Student: The target is a mobile element protein from Sporomusa, possibly just one domain of it, and the binder is a nanobody.

Target sequence: MGRYTKTLYKLTKANQMTALYGEFILKARSSCERDYYFRLQANWLRKAEALEARLRGLSRKGRRRDA

Starting design: QVQLQESGGGLVQPGGSLRLSCAASGLTGRVFYMSWYRQAPGKERELVATTVGSGSLKQYADSVKGRFTISRDNAKNTVSLQMNSLKPEDTAVYYCNLIEDVNGNLVFYWGQGTQVTVSS

Folding the sequences together gives this model.
């Protein structure tokens, strides 16, 4: 399995976790609980952004020439 | 010295529409979330809608799905809430909330609120 495909798989997982904690944020029963889930989701968002940047580096044409 | 300026509140009849706007200034980091909350008298503040990260992921409370639309202009650090099919139970003070990432730390900012009243 190539590095690009492994990175894409990790990005897919990070996006799934981001969505999962989004549901927890919406259903939180207190501001303390909601703040906790915001912080967890933010960590997955940071991971997703790093993985997206890695994908651009692994595929020069995969950058979509939209820069 | 982050400042949030809310606008667009007012009085509207049931079934009407309003568009709220919130502009952020003085930011030193990256905006991770822009959200709208609301608080009716005697009730706890509740999350209405949020935009997540730099992408187009949007999340809504069940009570407003299909009626409200959140949108974000990242270049202007502005978030808007289009509120359609308004009901008396939507009456509340609406607050803009912004979460900034400053060197890996999340910092929360709140606007002063804008009143939305839905009444015949």
């Amino acid at each position: 399995m190539g590095r690009y495909t492994k990175t894409l798989y990790k990005l897919t997982k990070a996006n799934q976790m981001t969505a999962l904690y989004g549901e927890f944020i919406l259903k939180a029963r207190s501001s303390c609980e909601r703040d906790y889930y915001f912080r967890l989701q933010a960590n997955w968002l940071r991971k997703a952004e790093a993985l997206e940047a890695r994908l651009r580096g692994l595929s020069r044409k995969g950058r979509r020439r939209d820069a | 010295q982050v400042q949030l300026q809310e606008s667009g509140g007012g009085l509207v009849q049931p079934g009407g529409s309003l568009r709220l706007s919130c502009a952020a200034s003085g930011l030193t980091g990256r905006v991770f979330y822009m959200s709208w909350y609301r608080q009716a008298p005697g009730k706890e503040r509740e999350l209405v809608a949020t935009t997540v990260g730099s992408g187009s992921l949007k999340q809504y409370a069940d009570s407003v799905k299909g009626r409200f639309t959140i949108s974000r202009d990242n270049a202007k650090n502005t978030v808007s809430l289009q509120m359609n099919s308004l009901k008396p139970e939507d009456t509340a003070v609406y607050y803009c909330n912004l979460i900034e990432d400053v060197n890996g730390n999340l910092v929360f900012y709140w606007g002063q609120g804008t009143q939305v009243t839905v009444s015949s």

How does the nanobody sit on it?

Tutor: Against a largely helical surface. Binder F32 and Y33 in CDR1, V52 in CDR2, and I99, L106 and F108 in CDR3 cover the target stretch from D35 to R46. Binder R30 and D101 form salt bridges with target E49 and R46. Framework Y37 and L47 rest against target R34, while binder Q59 reaches target G22, L26 and Q41. Numbering is sequential along each chain, not by an antibody scheme. None of these binders has been made or assayed; structures and outcomes alike are computed.

Student: Binder D101 pairs with target R46. What happens to affinity with D101->S?

Tutor: Predicted affinity falls, and the variant has no reliable pose. Serine is short and neutral, so losing the salt bridge is the likely cause. The starting design remains the parent sequence, our best so far.

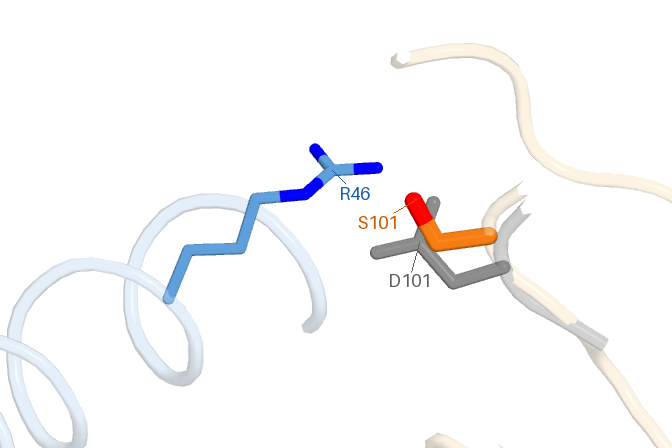
D101->S near target R46, with the old side chain gray, the new one orange and target residues blue. Dashes in these pictures mark polar contacts in a single prediction; only those that persist from model to model count as bonds in the text.

Student: L106 in CDR3 lies against target R39 and A42. Does the L106->Y variant outperform the parent sequence?

Tutor: No, it is predicted to underperform. Its placement is uncertain, so I can only suggest that a long, rigid ring fits poorly where leucine sits.

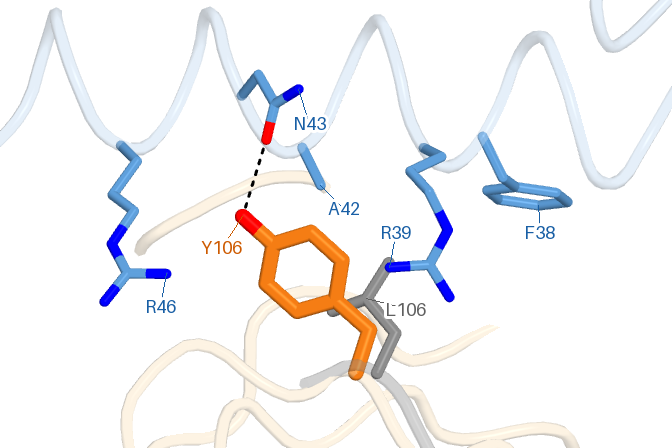
L106->Y with target F38, R39, A42, N43 and R46.

Student: Back to the aspartate facing target R46. Does D101->K bind less well than the parent sequence?

Tutor: Yes, far less well in the prediction, with no dependable pose. Lysine removes the negative charge and puts a positive one near the arginine, plausibly turning attraction into repulsion.

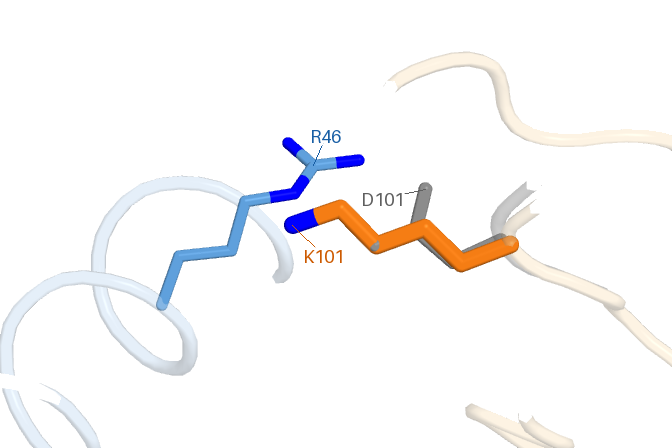
D101->K near target R46, with the variant laid onto the earlier design's pose.

Student: F32 in CDR1 packs against target A42, L45 and R46. Any binding benefit from F32->L?

Tutor: Yes, a predicted benefit, and the substitution joins the parent sequence. Leucine only grazes A42 and R46, so the contacts don't explain the gain. Perhaps a smaller side chain lets its neighbours settle more comfortably.

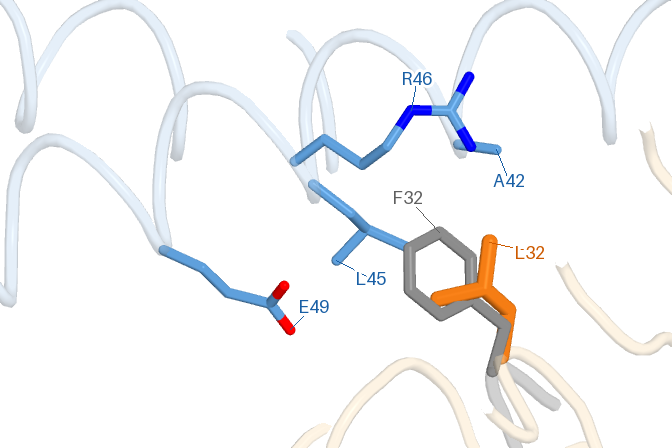
F32->L with target A42, L45, R46 and E49.

Student: I99 in CDR3 rests on target F38. Summarise the consequence of I99->V.

Tutor: Reduced binding, as modelled. Valine has no lasting contact with the target, although binder L32 now meets target L45. Isoleucine's extra carbon probably supplies the reach to F38.

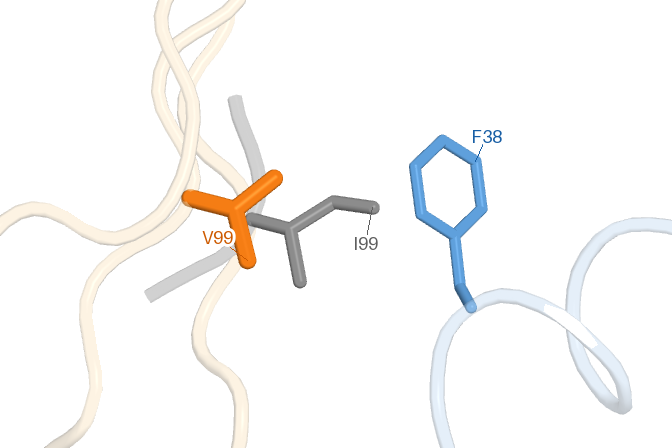
I99->V beside target F38.

Student: Neither K58 in CDR2 nor V107 in CDR3 touches the target consistently. Where does K58->P/V107->Y stand relative to the parent sequence?

Tutor: Far behind it in predicted binding. Neither new residue engages the target, but binder Y33 loses its hydrogen bond to the backbone of target F38. Proline could distort the backbone, or tyrosine could shift CDR3; this variant cannot separate the two.

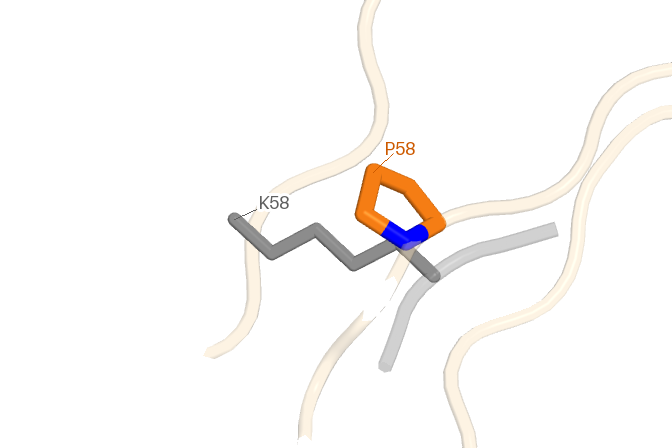
K58->P, with no target residue close enough to be drawn.

Student: F108 in CDR3 lies against target D35 and F38. What does F108->W do to affinity?

Tutor: Predicted affinity rises, so W108 is carried forward. Tryptophan keeps both contacts, extends to target R39 and hydrogen bonds to D35, while binder L32 gains packing on target L45. A broad ring with an NH donor seems well suited to a patch that combines nonpolar surface with an acid.

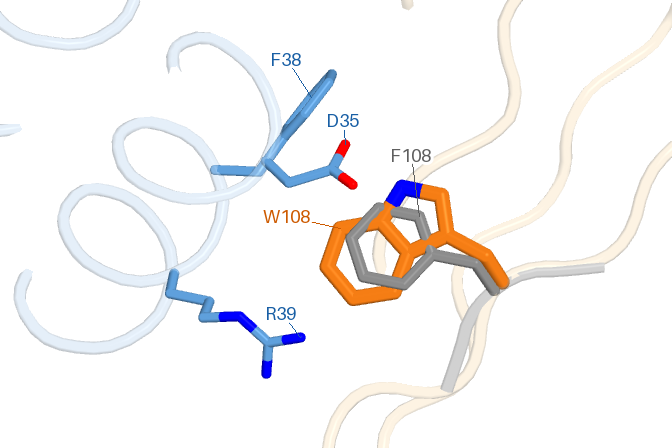
F108->W with target D35, F38 and R39.

Student: D101 still has its salt bridge to target R46. Does D101->G outperform this parent sequence?

Tutor: No, it is predicted to underperform by a wide margin, without a trustworthy pose. Serine, lysine and glycine all give up the carboxylate, which points to the charge pair as an anchor. Glycine may also loosen the loop.

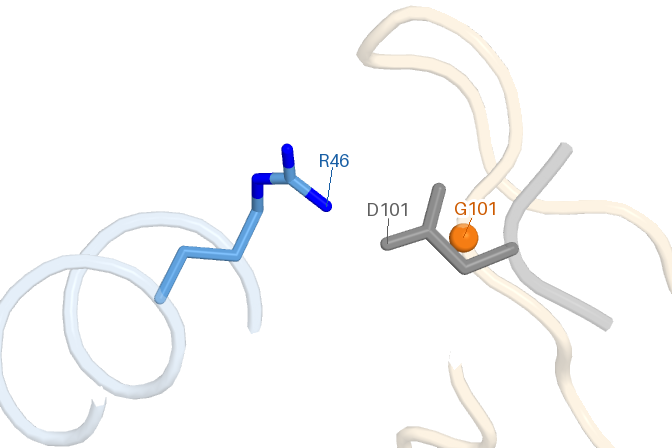
D101->G near target R46.

Student: W108 covers target D35, F38 and R39 and hydrogen bonds to D35. Does W108->K bind less well?

Tutor: No, about as well by prediction, and the parent sequence keeps tryptophan. Lysine packs on D35 and forms a salt bridge with it. Elsewhere, binder L106 picks up target F38 and binder L47 picks up target I25, while binder Y37 loses a hydrogen bond to target R34. The charge pair and rearranged packing may make up for the missing ring.

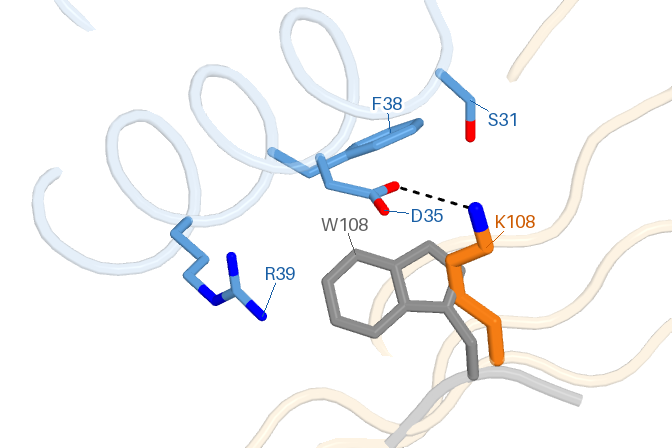
W108->K with target S31, D35, F38 and R39.

Student: Binder R30 pairs with target E49, and L57 in CDR2 just brushes target T18. Any benefit from R30->K/L57->Y?

Tutor: None; the pair is a predicted liability. Lysine preserves the salt bridge, and tyrosine makes only glancing contact with target T18, A19 and Q41. The contacts offer no clear explanation, and either substitution could be responsible.

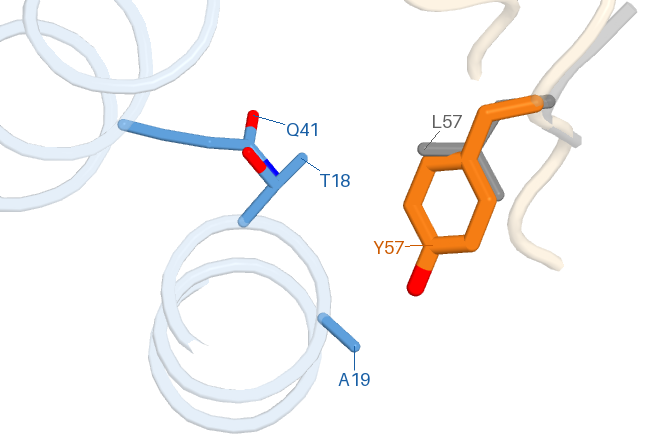
L57->Y with target T18, A19 and Q41.

Student: V52 sits on target L45, and L57 again only skims target T18. Summarise the consequence of V52->F/L57->R.

Tutor: Enhanced binding is predicted, and both enter the parent sequence. Binder F52 spans target Q41 and L45, while R57 packs on L45 and hydrogen bonds to target N15. CDR1 gives something up: L32 loses its packing on target A42 and L45, and Y33 its bond to the F38 backbone. The broader CDR2 contact presumably outweighs that, though neither substitution can take sole credit.

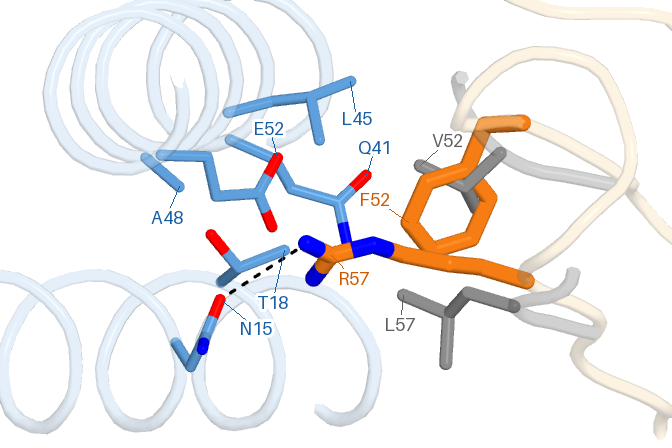
V52->F/L57->R with target N15, T18, Q41, L45, A48 and E52.

Student: So R57 now touches target N15 and L45. Where does R57->F stand against the parent sequence?

Tutor: Well behind, with a large predicted loss. Phenylalanine packs on target T18, Q41 and L45, and binder Y33 gains L45, but the N15 hydrogen bond disappears. Binder F52 also loses target Q41, and W108 loses target F38. I infer that this position favors a flexible chain with a polar, positive tip over a ring. That fits the tyrosine variant too, though it carried a second substitution.

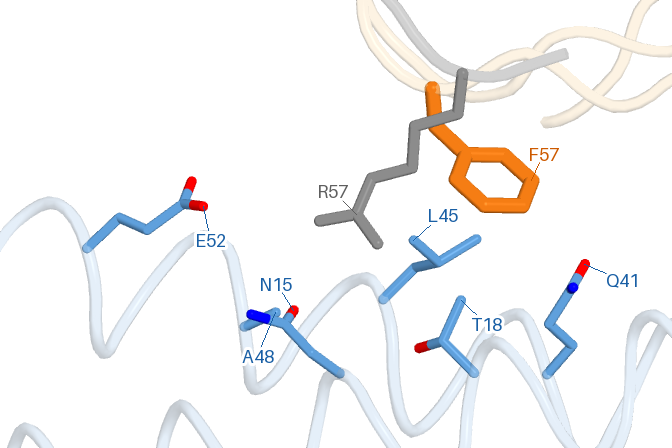
R57->F with target N15, T18, Q41, L45, A48 and E52.

Student: Binder Y33 packs on target F38 and Q41 and hydrogen bonds to Q41 and the A42 backbone. Binder F52 covers Q41 and L45. What happens to affinity with Y33->F/F52->V?

Tutor: Predicted affinity holds steady, and the parent sequence stays. F33 lacks the hydrogen bonds but packs on F38, Q41 and A42, and valine still reaches Q41 and L45. Binder T50 gains target F38 as W108 loses it, and R57 trades target N15 and L45 for A19. So neither the hydroxyl at 33 nor the ring at 52 looks essential, although their effects could offset each other. Nor does R57 seem to depend on N15 alone.

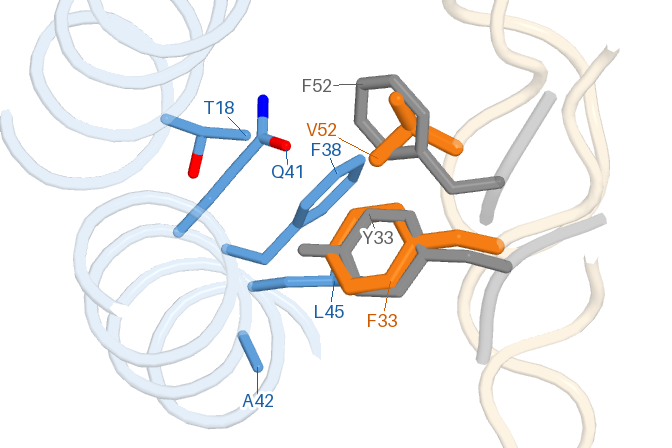
Y33->F/F52->V with target T18, F38, Q41, A42 and L45.

Student: With Y33 still set against target F38, Q41 and A42, does Y33->N outperform the parent sequence?

Tutor: No, it falls far short in the prediction, and no convincing pose emerges. Asparagine can form hydrogen bonds but has neither tyrosine's reach nor its flat surface. Set beside the phenylalanine variant, this suggests that the ring matters most.

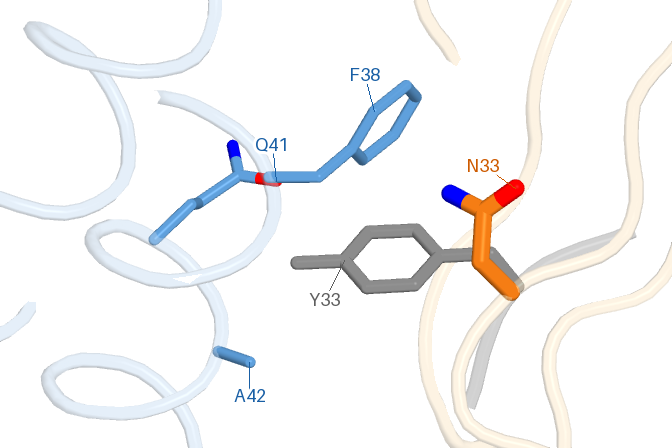
Y33->N with target F38, Q41 and A42, the variant laid onto the earlier design's pose.

Student: Binder Y33 and I99 both lean on target F38. Does Y33->R/I99->V bind less well?

Tutor: Yes, much less well as computed, and its position on the target is unresolved. Both substitutions probably weaken the packing around F38. I99->V was already unfavorable alone in an earlier parent sequence, so arginine's share is unclear.

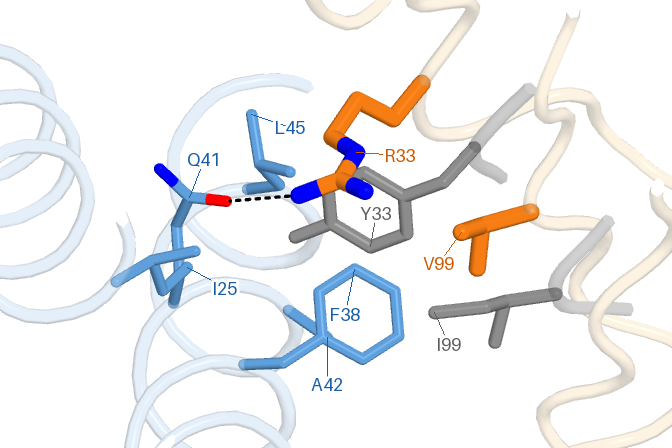
Y33->R/I99->V with target I25, F38, Q41, A42 and L45.

Student: G55 in CDR2 has no persistent contact with the target. Any benefit from G55->R?

Tutor: Yes, a benefit is predicted, and R55 joins the parent sequence. It packs against target E52 and forms a salt bridge with it, while binder S54 gains hydrogen bonds to target E49, including one from its backbone. These additions apparently outweigh the nearby like charge of target R56.

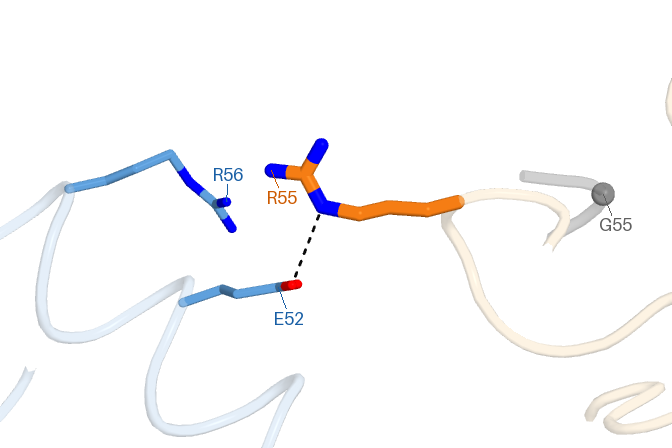
G55->R with target E52 and R56, the old binder laid onto the new pose.

Student: Binder F52 lies on target Q41 and L45. Summarise the consequence of F52->Y.

Tutor: Essentially unaltered binding in the model, so phenylalanine stays. Tyrosine packs on the same residues, and its hydroxyl appears to add nothing.

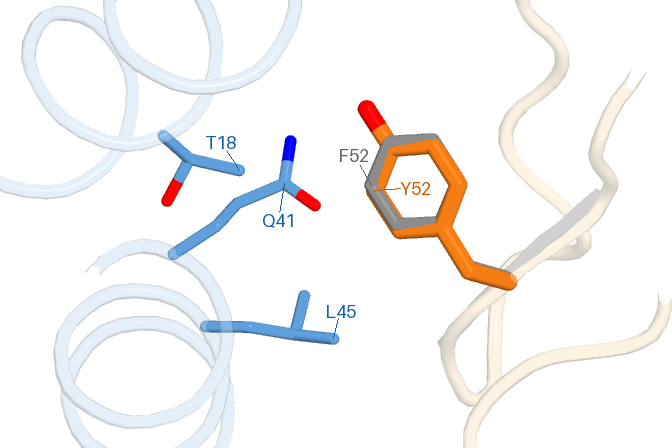
F52->Y with target T18, Q41 and L45.

Student: Which design comes out best overall?

Tutor: The one carrying F32->L/V52->F/G55->R/L57->R/F108->W. Its predicted binding is far better than the starting design's, and its interface is modelled with confidence. In that complex, binder L32 packs on target A42 and L45, and binder R57 joins R55 in pairing with target E52.

Final design: QVQLQESGGGLVQPGGSLRLSCAASGLTGRVLYMSWYRQAPGKERELVATTFGSRSRKQYADSVKGRFTISRDNAKNTVSLQMNSLKPEDTAVYYCNLIEDVNGNLVWYWGQGTQVTVSS

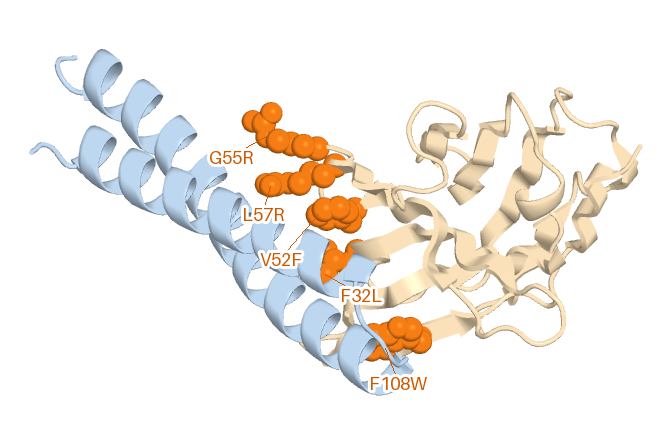
The whole final complex, with the target pale blue, the binder pale orange and side chains that differ from the start as orange spheres.

Student: What does this target want from a binder?

Tutor: The predictions favor close packing along target F38, Q41, A42 and L45, flanked by complementary charges. On the binder, that means an aromatic ring at 33, isoleucine at 99, and leucine at 32 and 106. Position 52 appears tolerant, taking phenylalanine, tyrosine or, alongside F33, valine.

Around that core, they favor aspartate at 101 for target R46, arginines at 55 and 57 near target E52, and tryptophan or lysine at 108 for target D35. Binder R30 and S54 engage target E49, though neither is varied alone.

They argue against removing the acid at 101, replacing the ring at 33 with a polar side chain, shortening 99, or putting phenylalanine at 57 or tyrosine at 106. The K58->P/V107->Y pair is also best avoided, even though neither position holds the target directly.